Target, nuclear transport factor 2 from Periophthalmus magnuspinnatus: MFSQKQHQEEAQQVGSQFVRYYYNLFDTDRQQLQNLYTPESLLYWHGEVCRGSTQISSGITNLPFNKIVHVITTDDHQLTPQNYILSMVIGQLQMDSNRPVNFHETFLLKKESQSWMLINQAFRFTS

Starting nanobody, numbered sequentially along its chain: QVQLQESGGGLVQAGDSLRLSCAASGRNFFLIAMGWFRQAPGKEREFVAGIGWFSGSTHYADFVKGRFTISRDNVKNTVYLQMNSLKPEDTAVYYCAALVYVVDEDGDYEVDYWGQGTQVTVSS

This is the structural model for those sequences.
Amino acid sequence: MFSQKQHQEEAQQVGSQFVRYYYNLFDTDRQQLQNLYTPESLLYWHGEVCRGSTQISSGITNLPFNKIVHVITTDDHQLTPQNYILSMVIGQLQMDSNRPVNFHETFLLKKESQSWMLINQAFRFTS
Amino acid sequence: QVQLQESGGGLVQAGDSLRLSCAASGRNFFLIAMGWFRQAPGKEREFVAGIGWFSGSTHYADFVKGRFTISRDNVKNTVYLQMNSLKPEDTAVYYCAALVYVVDEDGDYEVDYWGQGTQVTVSS
Repeated sequence: MFSQKQHQEEAQQVGSQFVRYYYNLFDTDRQQLQNLYTPESLLYWHGEVCRGSTQISSGITNLPFNKIVHVITTDDHQLTPQNYILSMVIGQLQMDSNRPVNFHETFLLKKESQSWMLINQAFRFTS
Repeated sequence: QVQLQESGGGLVQAGDSLRLSCAASGRNFFLIAMGWFRQAPGKEREFVAGIGWFSGSTHYADFVKGRFTISRDNVKNTVYLQMNSLKPEDTAVYYCAALVYVVDEDGDYEVDYWGQGTQVTVSS
């Protein structure tokens, strides 16, 4: 009957599944990540903006590593008033034989037809 | 931990071109951005051009006016400055700069690194 709590719980499940799918795809086949973005998507990487799926995918695919692993430490997900999902991730990543580094990443997801699309994203290394 | 090595400076005539290179080397770091500054004798160091390492977005000082082009090679951790139509007022020491995220045993941090500089002299 009162669905707001249920919608928040559903957003937590969708957001959690999405970010785990995102990092698994990033770590195994990052060229496929382009399919998650729209022409209007924005990714802020340490304050520099990439606009649209082509530029965002180019930034990701041009990262100079042979092997990467992302590990999520904490993730939080909420439903916005516009029925988007706002997700926050804190985790570690390791590129090749470098030391693991902490990161923070934020995702804004919009449902389009049958899919959740990544429309806003921000990434930073953190200490 | 991180060293920046510039090359490509020299003495040229007005109207000539030069290409500067700067390679970043070291361990346990991630490039965030690279760029070029210059300093003429008796003047303050001034921004010339920069490029975001992830985005590839470029930024230029107004005085460049399309004469210089910044580019990068992610695999080599190298940034380039193609300088065309050089003028005597472009004479300066050109410094490579990098914004770097360092991963250290005592903590990770964001820091600027600078090269030693390469002299560009443009005679009339």

The site combined strands, loops and a helix of the target. The nanobody's CDR2 lay against a largely hydrophobic patch formed by target L43, W45, C50, G59, I60 and L63, with the acidic E48 alongside. CDR1 and CDR3 shared a second patch around target V101 and F125, bordered by R99. All structures and binding effects described here were predicted by computation, not measured in a laboratory.

## Mutant 1: N28D

N28, in CDR1, rested against target R99 and hydrogen-bonded to its backbone. Changing it to aspartate was predicted to be harmless but no help. D28 kept those contacts and added a salt bridge to R99, while binder E110 formed one with target R124. Exposed charges may gain little from pairing, because they must give up water to do so. The starting design remained the reference, the best so far.

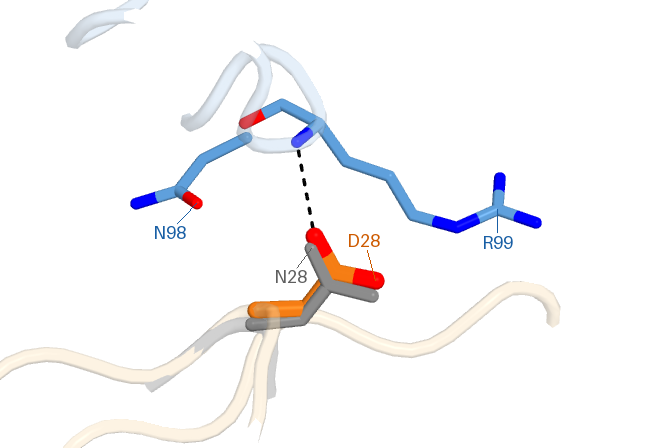
N28D beside target N98 and R99, with the old side chain gray, the new one orange and target residues blue. In every panel, a dashed line is a polar contact in that particular model; the description keeps to bonds found in a majority of the models.

## Mutant 2: Y101F

In CDR3, Y101 lay against target V101, F125 and T126 and hydrogen-bonded to the backbone of T126 and S127. The phenylalanine mutant came out ahead in the prediction and became the reference. F101 preserved the packing without the hydrogen bonds, suggesting that the ring did the useful work and the hydroxyl did not repay the cost of its burial.

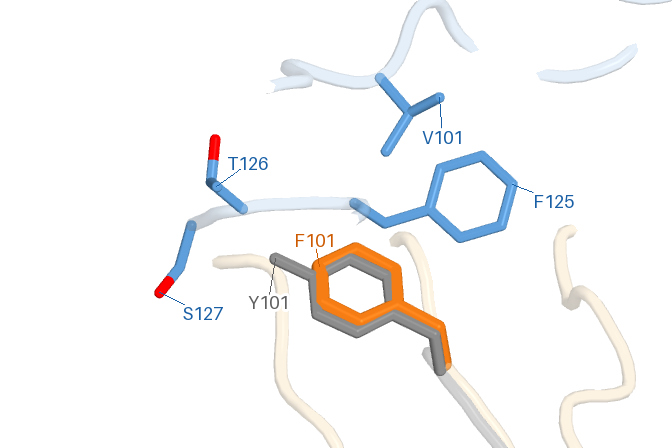
Y101F with target V101, F125, T126 and S127.

## Mutant 3: D104G

D104, also in CDR3, had no stable contact with the target. Glycine here was predicted to impair binding severely, and the mutant could not be placed with confidence. Direct contacts did not explain this, though the flexibility of glycine may have unsettled the loop.

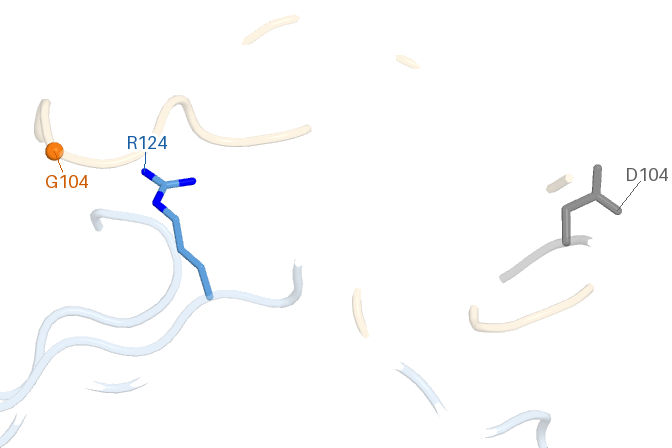
D104G laid onto the earlier design's pose, with target R124.

## Mutant 4: S55W/V103Y

S55, in CDR2, hydrogen-bonded to target E48, and V103, in CDR3, sat against target R99 and V101. With large aromatics at both positions, the mutant came out far behind in the prediction. No reliable binding arrangement emerged. Either ring might have crowded the interface, but their effects could not be separated.

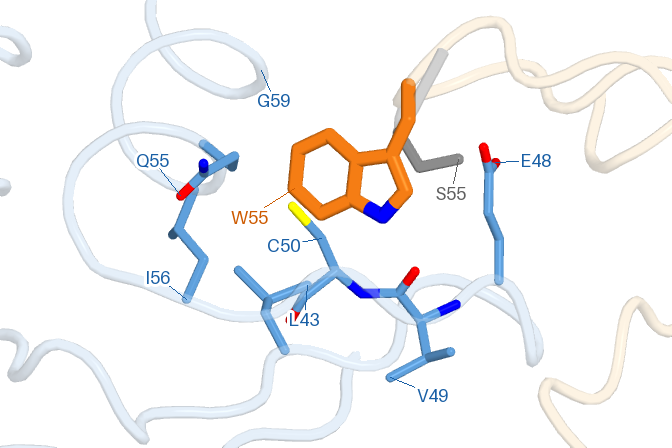
S55W with target L43, E48, V49, C50, Q55, I56 and G59.

## Mutant 5: S55F

Here phenylalanine alone replaced the serine that bonded to target E48. The mutation was predicted to be helpful and was carried forward. F55 spread over target L43, E48, C50 and G59, taking over L43 and C50 from its neighbor F54. Binder H59 lost its hydrogen bond to E48, but the backbone of binder residues 54 to 57 now bonded to that glutamate. The larger side chain probably filled out the patch and settled the loop around E48.

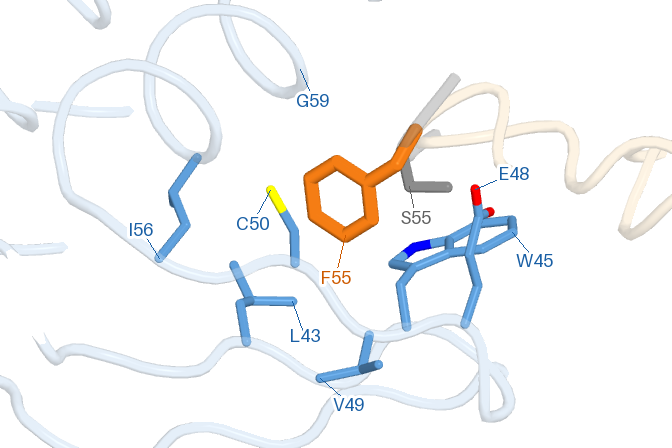
S55F with target L43, W45, E48, V49, C50, I56 and G59.

## Mutant 6: E110D

In the new reference, E110 of CDR3 formed a hydrogen bond with target H46 and a salt bridge with R124. Shortening it to aspartate was predicted to be harmful. D110 only grazed H46 and no longer paired with R124. The charge was unchanged, so the missing methylene probably left the carboxylate short of its partners.

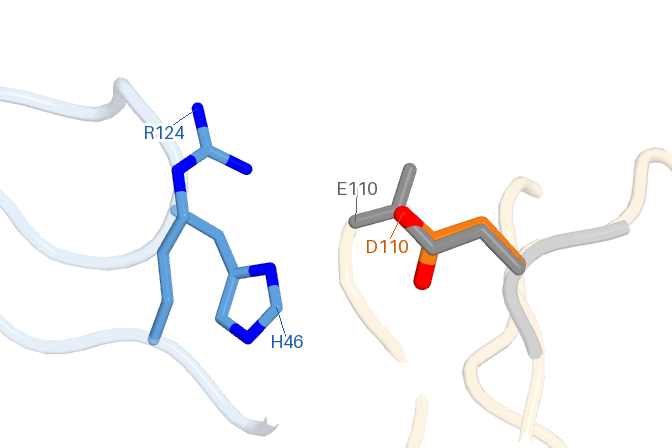
E110D with target H46 and R124.

## Mutant 7: F30V/I32L

These mutations both fell in CDR1, where F30 covered target M95, V101 and F125, and I32 leaned on W45 and H46. The pair came out behind in the prediction. V30 reached only F125, and L32 traded W45 for F125. Elsewhere, binder F55 picked up target W45, and the backbone of binder D104 bonded to target R99. Reduced hydrophobic coverage was a plausible cause, although neither mutation was tested alone.

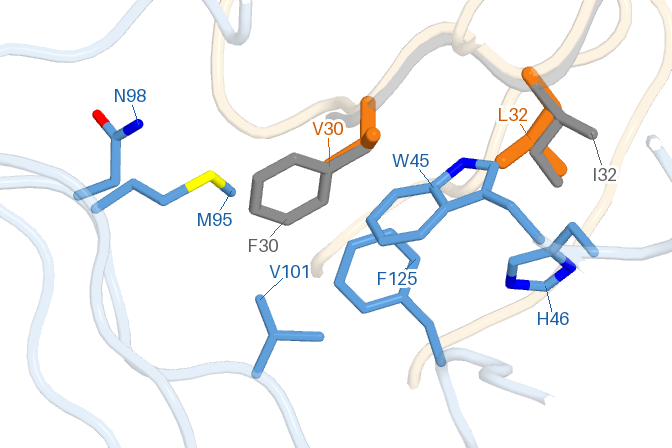
F30V/I32L with target W45, H46, M95, N98, V101 and F125.

## Mutant 8: G56W/F101E

G56, in CDR2, bonded to target E48 through its backbone, while binder F101 lay on target V101, F125 and T126. The double mutation was predicted to be very harmful, leaving the nanobody's position uncertain. Tryptophan could have distorted the CDR2 turn, and glutamate would have brought a charge onto a largely nonpolar surface. Either might have been enough.

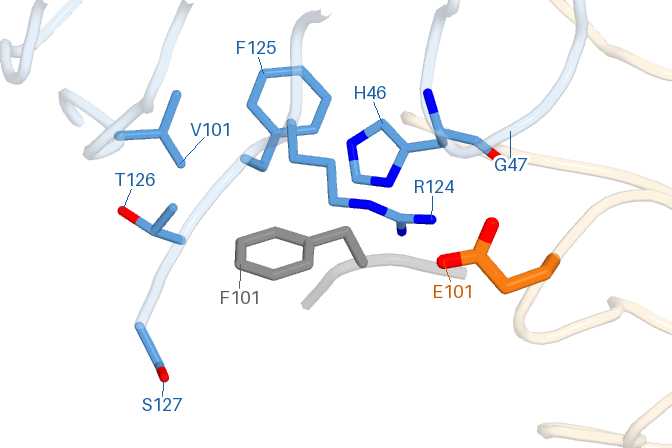
F101E laid onto the earlier design's pose, with target H46, G47, V101, R124, F125, T126 and S127.

## Mutant 9: N28W/F54S

Binder N28 touched target R99. F54, in CDR2, nestled against target W45, G59, I60 and L63, with its backbone bonded to E48. In the prediction this mutant fell far behind, and it had no dependable placement. Serine could hardly have covered the ring's hydrophobic footprint, but the bulk of W28 may also have contributed.

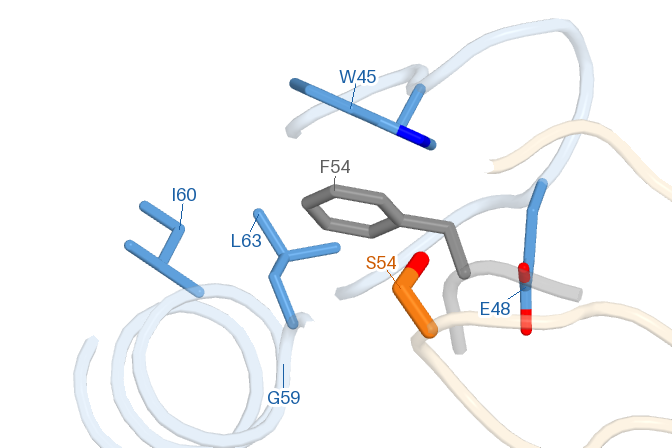
F54S with target W45, E48, G59, I60 and L63.

## Mutant 10: V103A

Alanine replaced the CDR3 valine that sat against target R99 and V101. This small deletion of side-chain bulk was predicted to impair binding greatly, and no convincing complex formed in the model. The branched valine may have both filled space against the target and stiffened the loop.

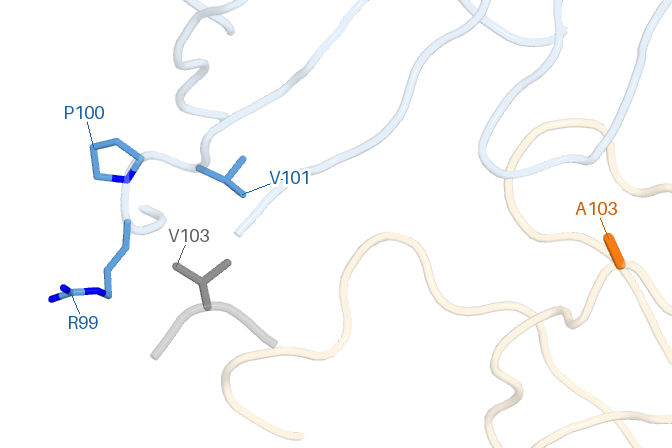
V103A laid onto the earlier design's pose, with target R99, P100 and V101.

## Mutant 11: N28D/L99R

At this stage binder N28 only packed against target R99, and binder L99, in CDR3, had no persistent target contact. Together, the mutations were predicted to improve binding, and both entered the reference. D28 added a salt bridge and a hydrogen bond to the backbone of target R99. The binder's own new R99 still made no stable contact, and binder E110 lost its hydrogen bond to target H46. Since N28D alone had been neutral in the starting design, the gain could have come from an indirect effect of L99R, the changed background or the combination.

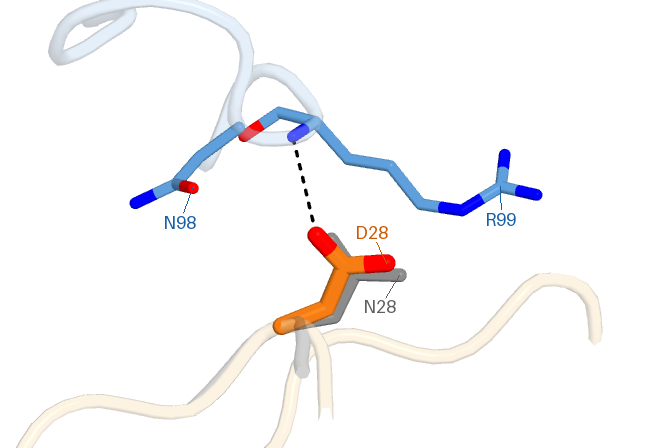
N28D with target N98 and R99.

## Mutant 12: F101I/D108M

Within CDR3, F101 contacted target V101, F125 and T126, while D108 touched S127. A mutant with isoleucine and methionine at these positions came out behind in the prediction. I101 retained only F125, which binder I32 now also reached, and M108 stretched across target V101, N102, F125, T126 and S127. The methionine's wide reach may not have made up for the missing ring, or may itself have been unfavorable.

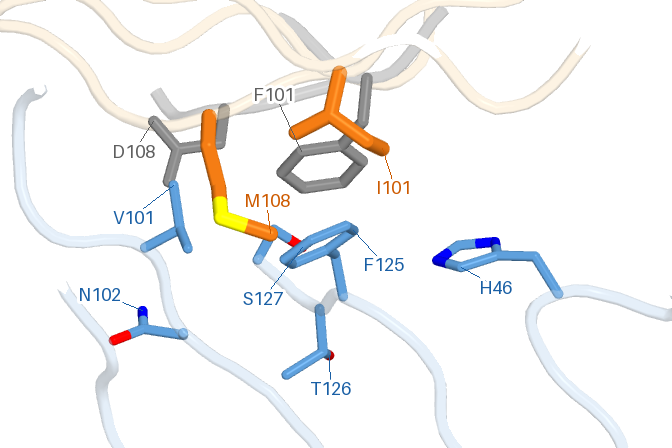
F101I/D108M with target H46, V101, N102, F125, T126 and S127.

## Mutant 13: S57T

S57, in CDR2, lay against target E48 and hydrogen-bonded to it through both backbone and side chain. Threonine was predicted to be harmless, with no clear advantage, so serine stayed. T57 made the same contacts, presumably because it kept the hydroxyl and its extra methyl found nothing new to touch.

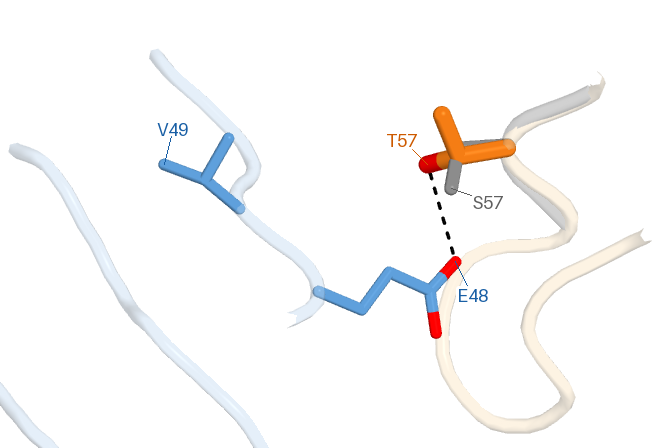
S57T with target E48 and V49.

## Mutant 14: I32D/F54D

Aspartates replaced binder I32, which touched target W45 and H46, and binder F54, which lay on W45, G59, I60 and L63. The predicted harm was large, and the mutant could not be positioned reliably. Carboxylates are costly to bury against nonpolar groups, and target E48 may have repelled them, though the share of each mutation was unknown.

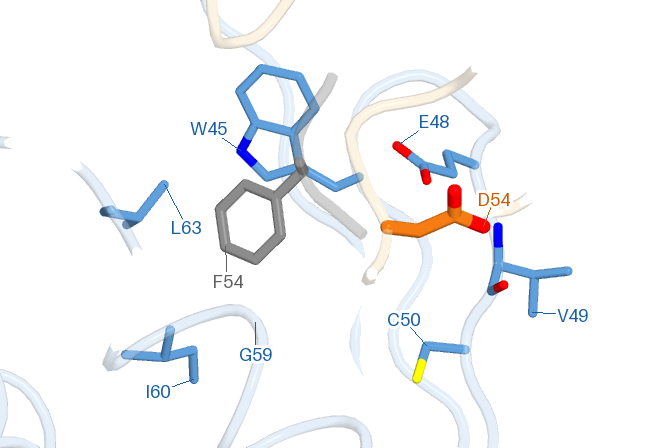
F54D laid onto the earlier design's pose, with target W45, E48, V49, C50, G59, I60 and L63.

## Mutant 15: G56L

Binder G56 met target E48 through a backbone hydrogen bond. Leucine in its place was predicted to impair binding. That bond survived, but the one from the backbone of binder W53 to E48 disappeared, and framework residue N74 no longer packed against target P64. A side chain here probably shifted a turn that suited glycine, a reading consistent with the earlier mutant containing G56W.

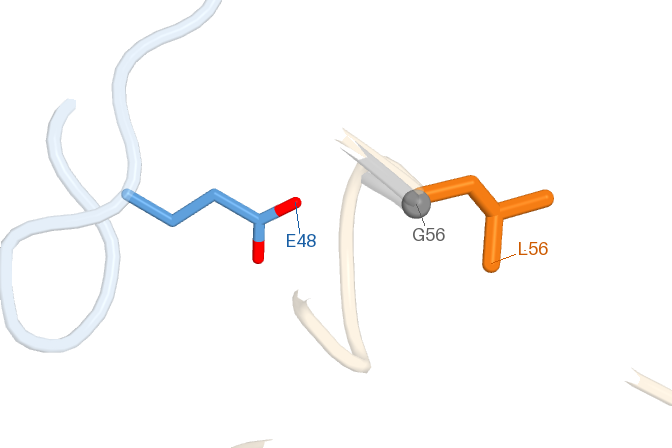
G56L with target E48.

## Mutant 16: F55S

Binder F55 now spanned target L43, E48, V49, C50 and G59, with a backbone bond to E48. Restoring the original serine put the mutant behind in the prediction. S55 merely brushed target E48, V49, C50 and Q55. Binder F54 regained C50, but the backbones of W53, F54 and G56 all let go of E48. This supported the idea that a substantial side chain at position 55 helped seat the whole loop.

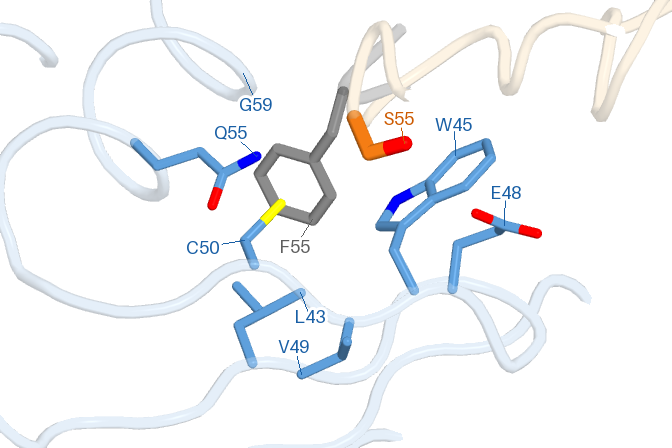
F55S with target L43, W45, E48, V49, C50, Q55 and G59.

## Mutant 17: F55R

Arginine next replaced the same ring, on target L43, E48, V49, C50 and G59. It came out about level in the prediction, and F55 was retained. R55 kept the backbone bond to E48, packed along target E48, C50 and Q55, and hydrogen-bonded to the backbone of V49. Binder F54 recovered L43 and C50, while binder I32 lost target W45. Apparently a long side chain with a polar tip could stand in for the ring.

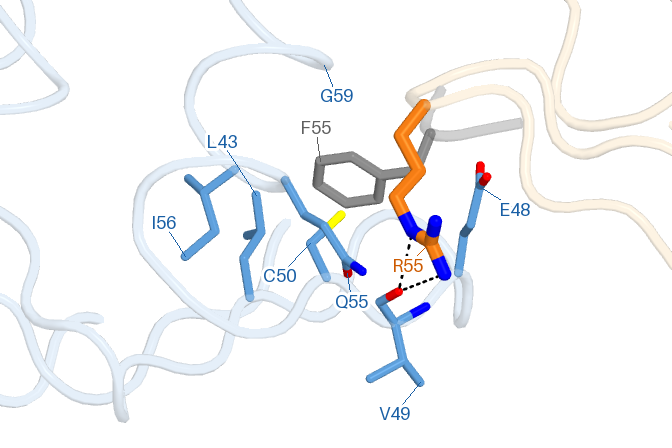
F55R with target L43, E48, V49, C50, Q55, I56 and G59.

## Mutant 18: F54Y/F101L

Binder F54 lay on target W45, G59, I60 and L63, and binder F101 on target V101, F125 and T126. Although both mutations were conservative, the pair was predicted to be very harmful. Y54 lost G59, L101 lost T126, and binder F55 lost target V49. Binder F30 gained target N98, and binder E110 bonded to H46 again. A poorly accommodated hydroxyl or the missing ring could have been responsible, but these modest contact changes did not fully explain so large a drop.

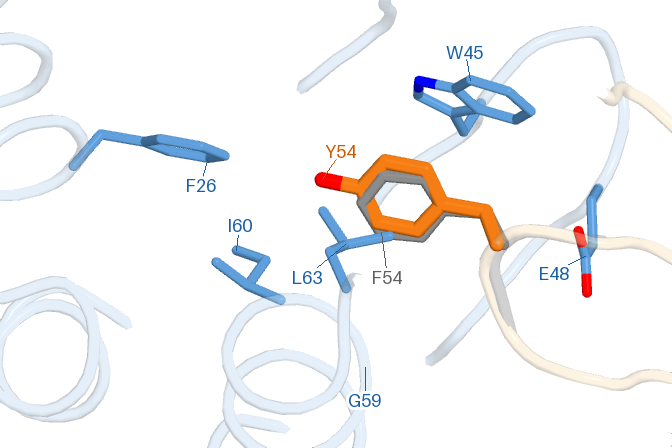
F54Y with target F26, W45, E48, G59, I60 and L63.

## What the predictions favored

The best design overall was mutant 11, carrying N28D/S55F/L99R/Y101F. It came out far ahead of the start in the prediction, with a confidently modelled interface.

Final nanobody: QVQLQESGGGLVQAGDSLRLSCAASGRDFFLIAMGWFRQAPGKEREFVAGIGWFFGSTHYADFVKGRFTISRDNVKNTVYLQMNSLKPEDTAVYYCAARVFVVDEDGDYEVDYWGQGTQVTVSS

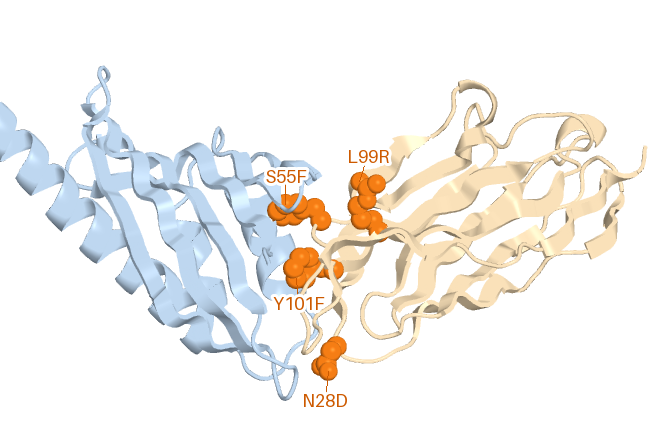
The final complex, with the target pale blue, the binder pale orange and side chains that differ from the start as orange spheres.

The predictions favored hydrophobic cover on both target patches. Around target W45, this came from binder I32 and F54, joined by a substantial side chain at position 55, where phenylalanine and arginine both outdid serine. Around target V101 and F125, it came from binder F30, F101 and V103, with phenylalanine preferred to tyrosine at 101. Every mutant that replaced F30, I32, F54 or F101 fell behind, although each carried a second mutation.

Target E48 was best served by the CDR2 backbone, with glycine at binder position 56 and serine or threonine at 57. At the rim, the favored design placed the acidic D28 and E105 by target R99 and the full length of E110 by R124, though a new salt bridge did not guarantee a predicted gain. Its arginine at binder position 99 had no evident role in contact.

The predictions argued against charges on the hydrophobic patches, bulk at binder position 56, shortening V103 or E110, and glycine in place of D104, a residue that mattered even without a stable hold on the target.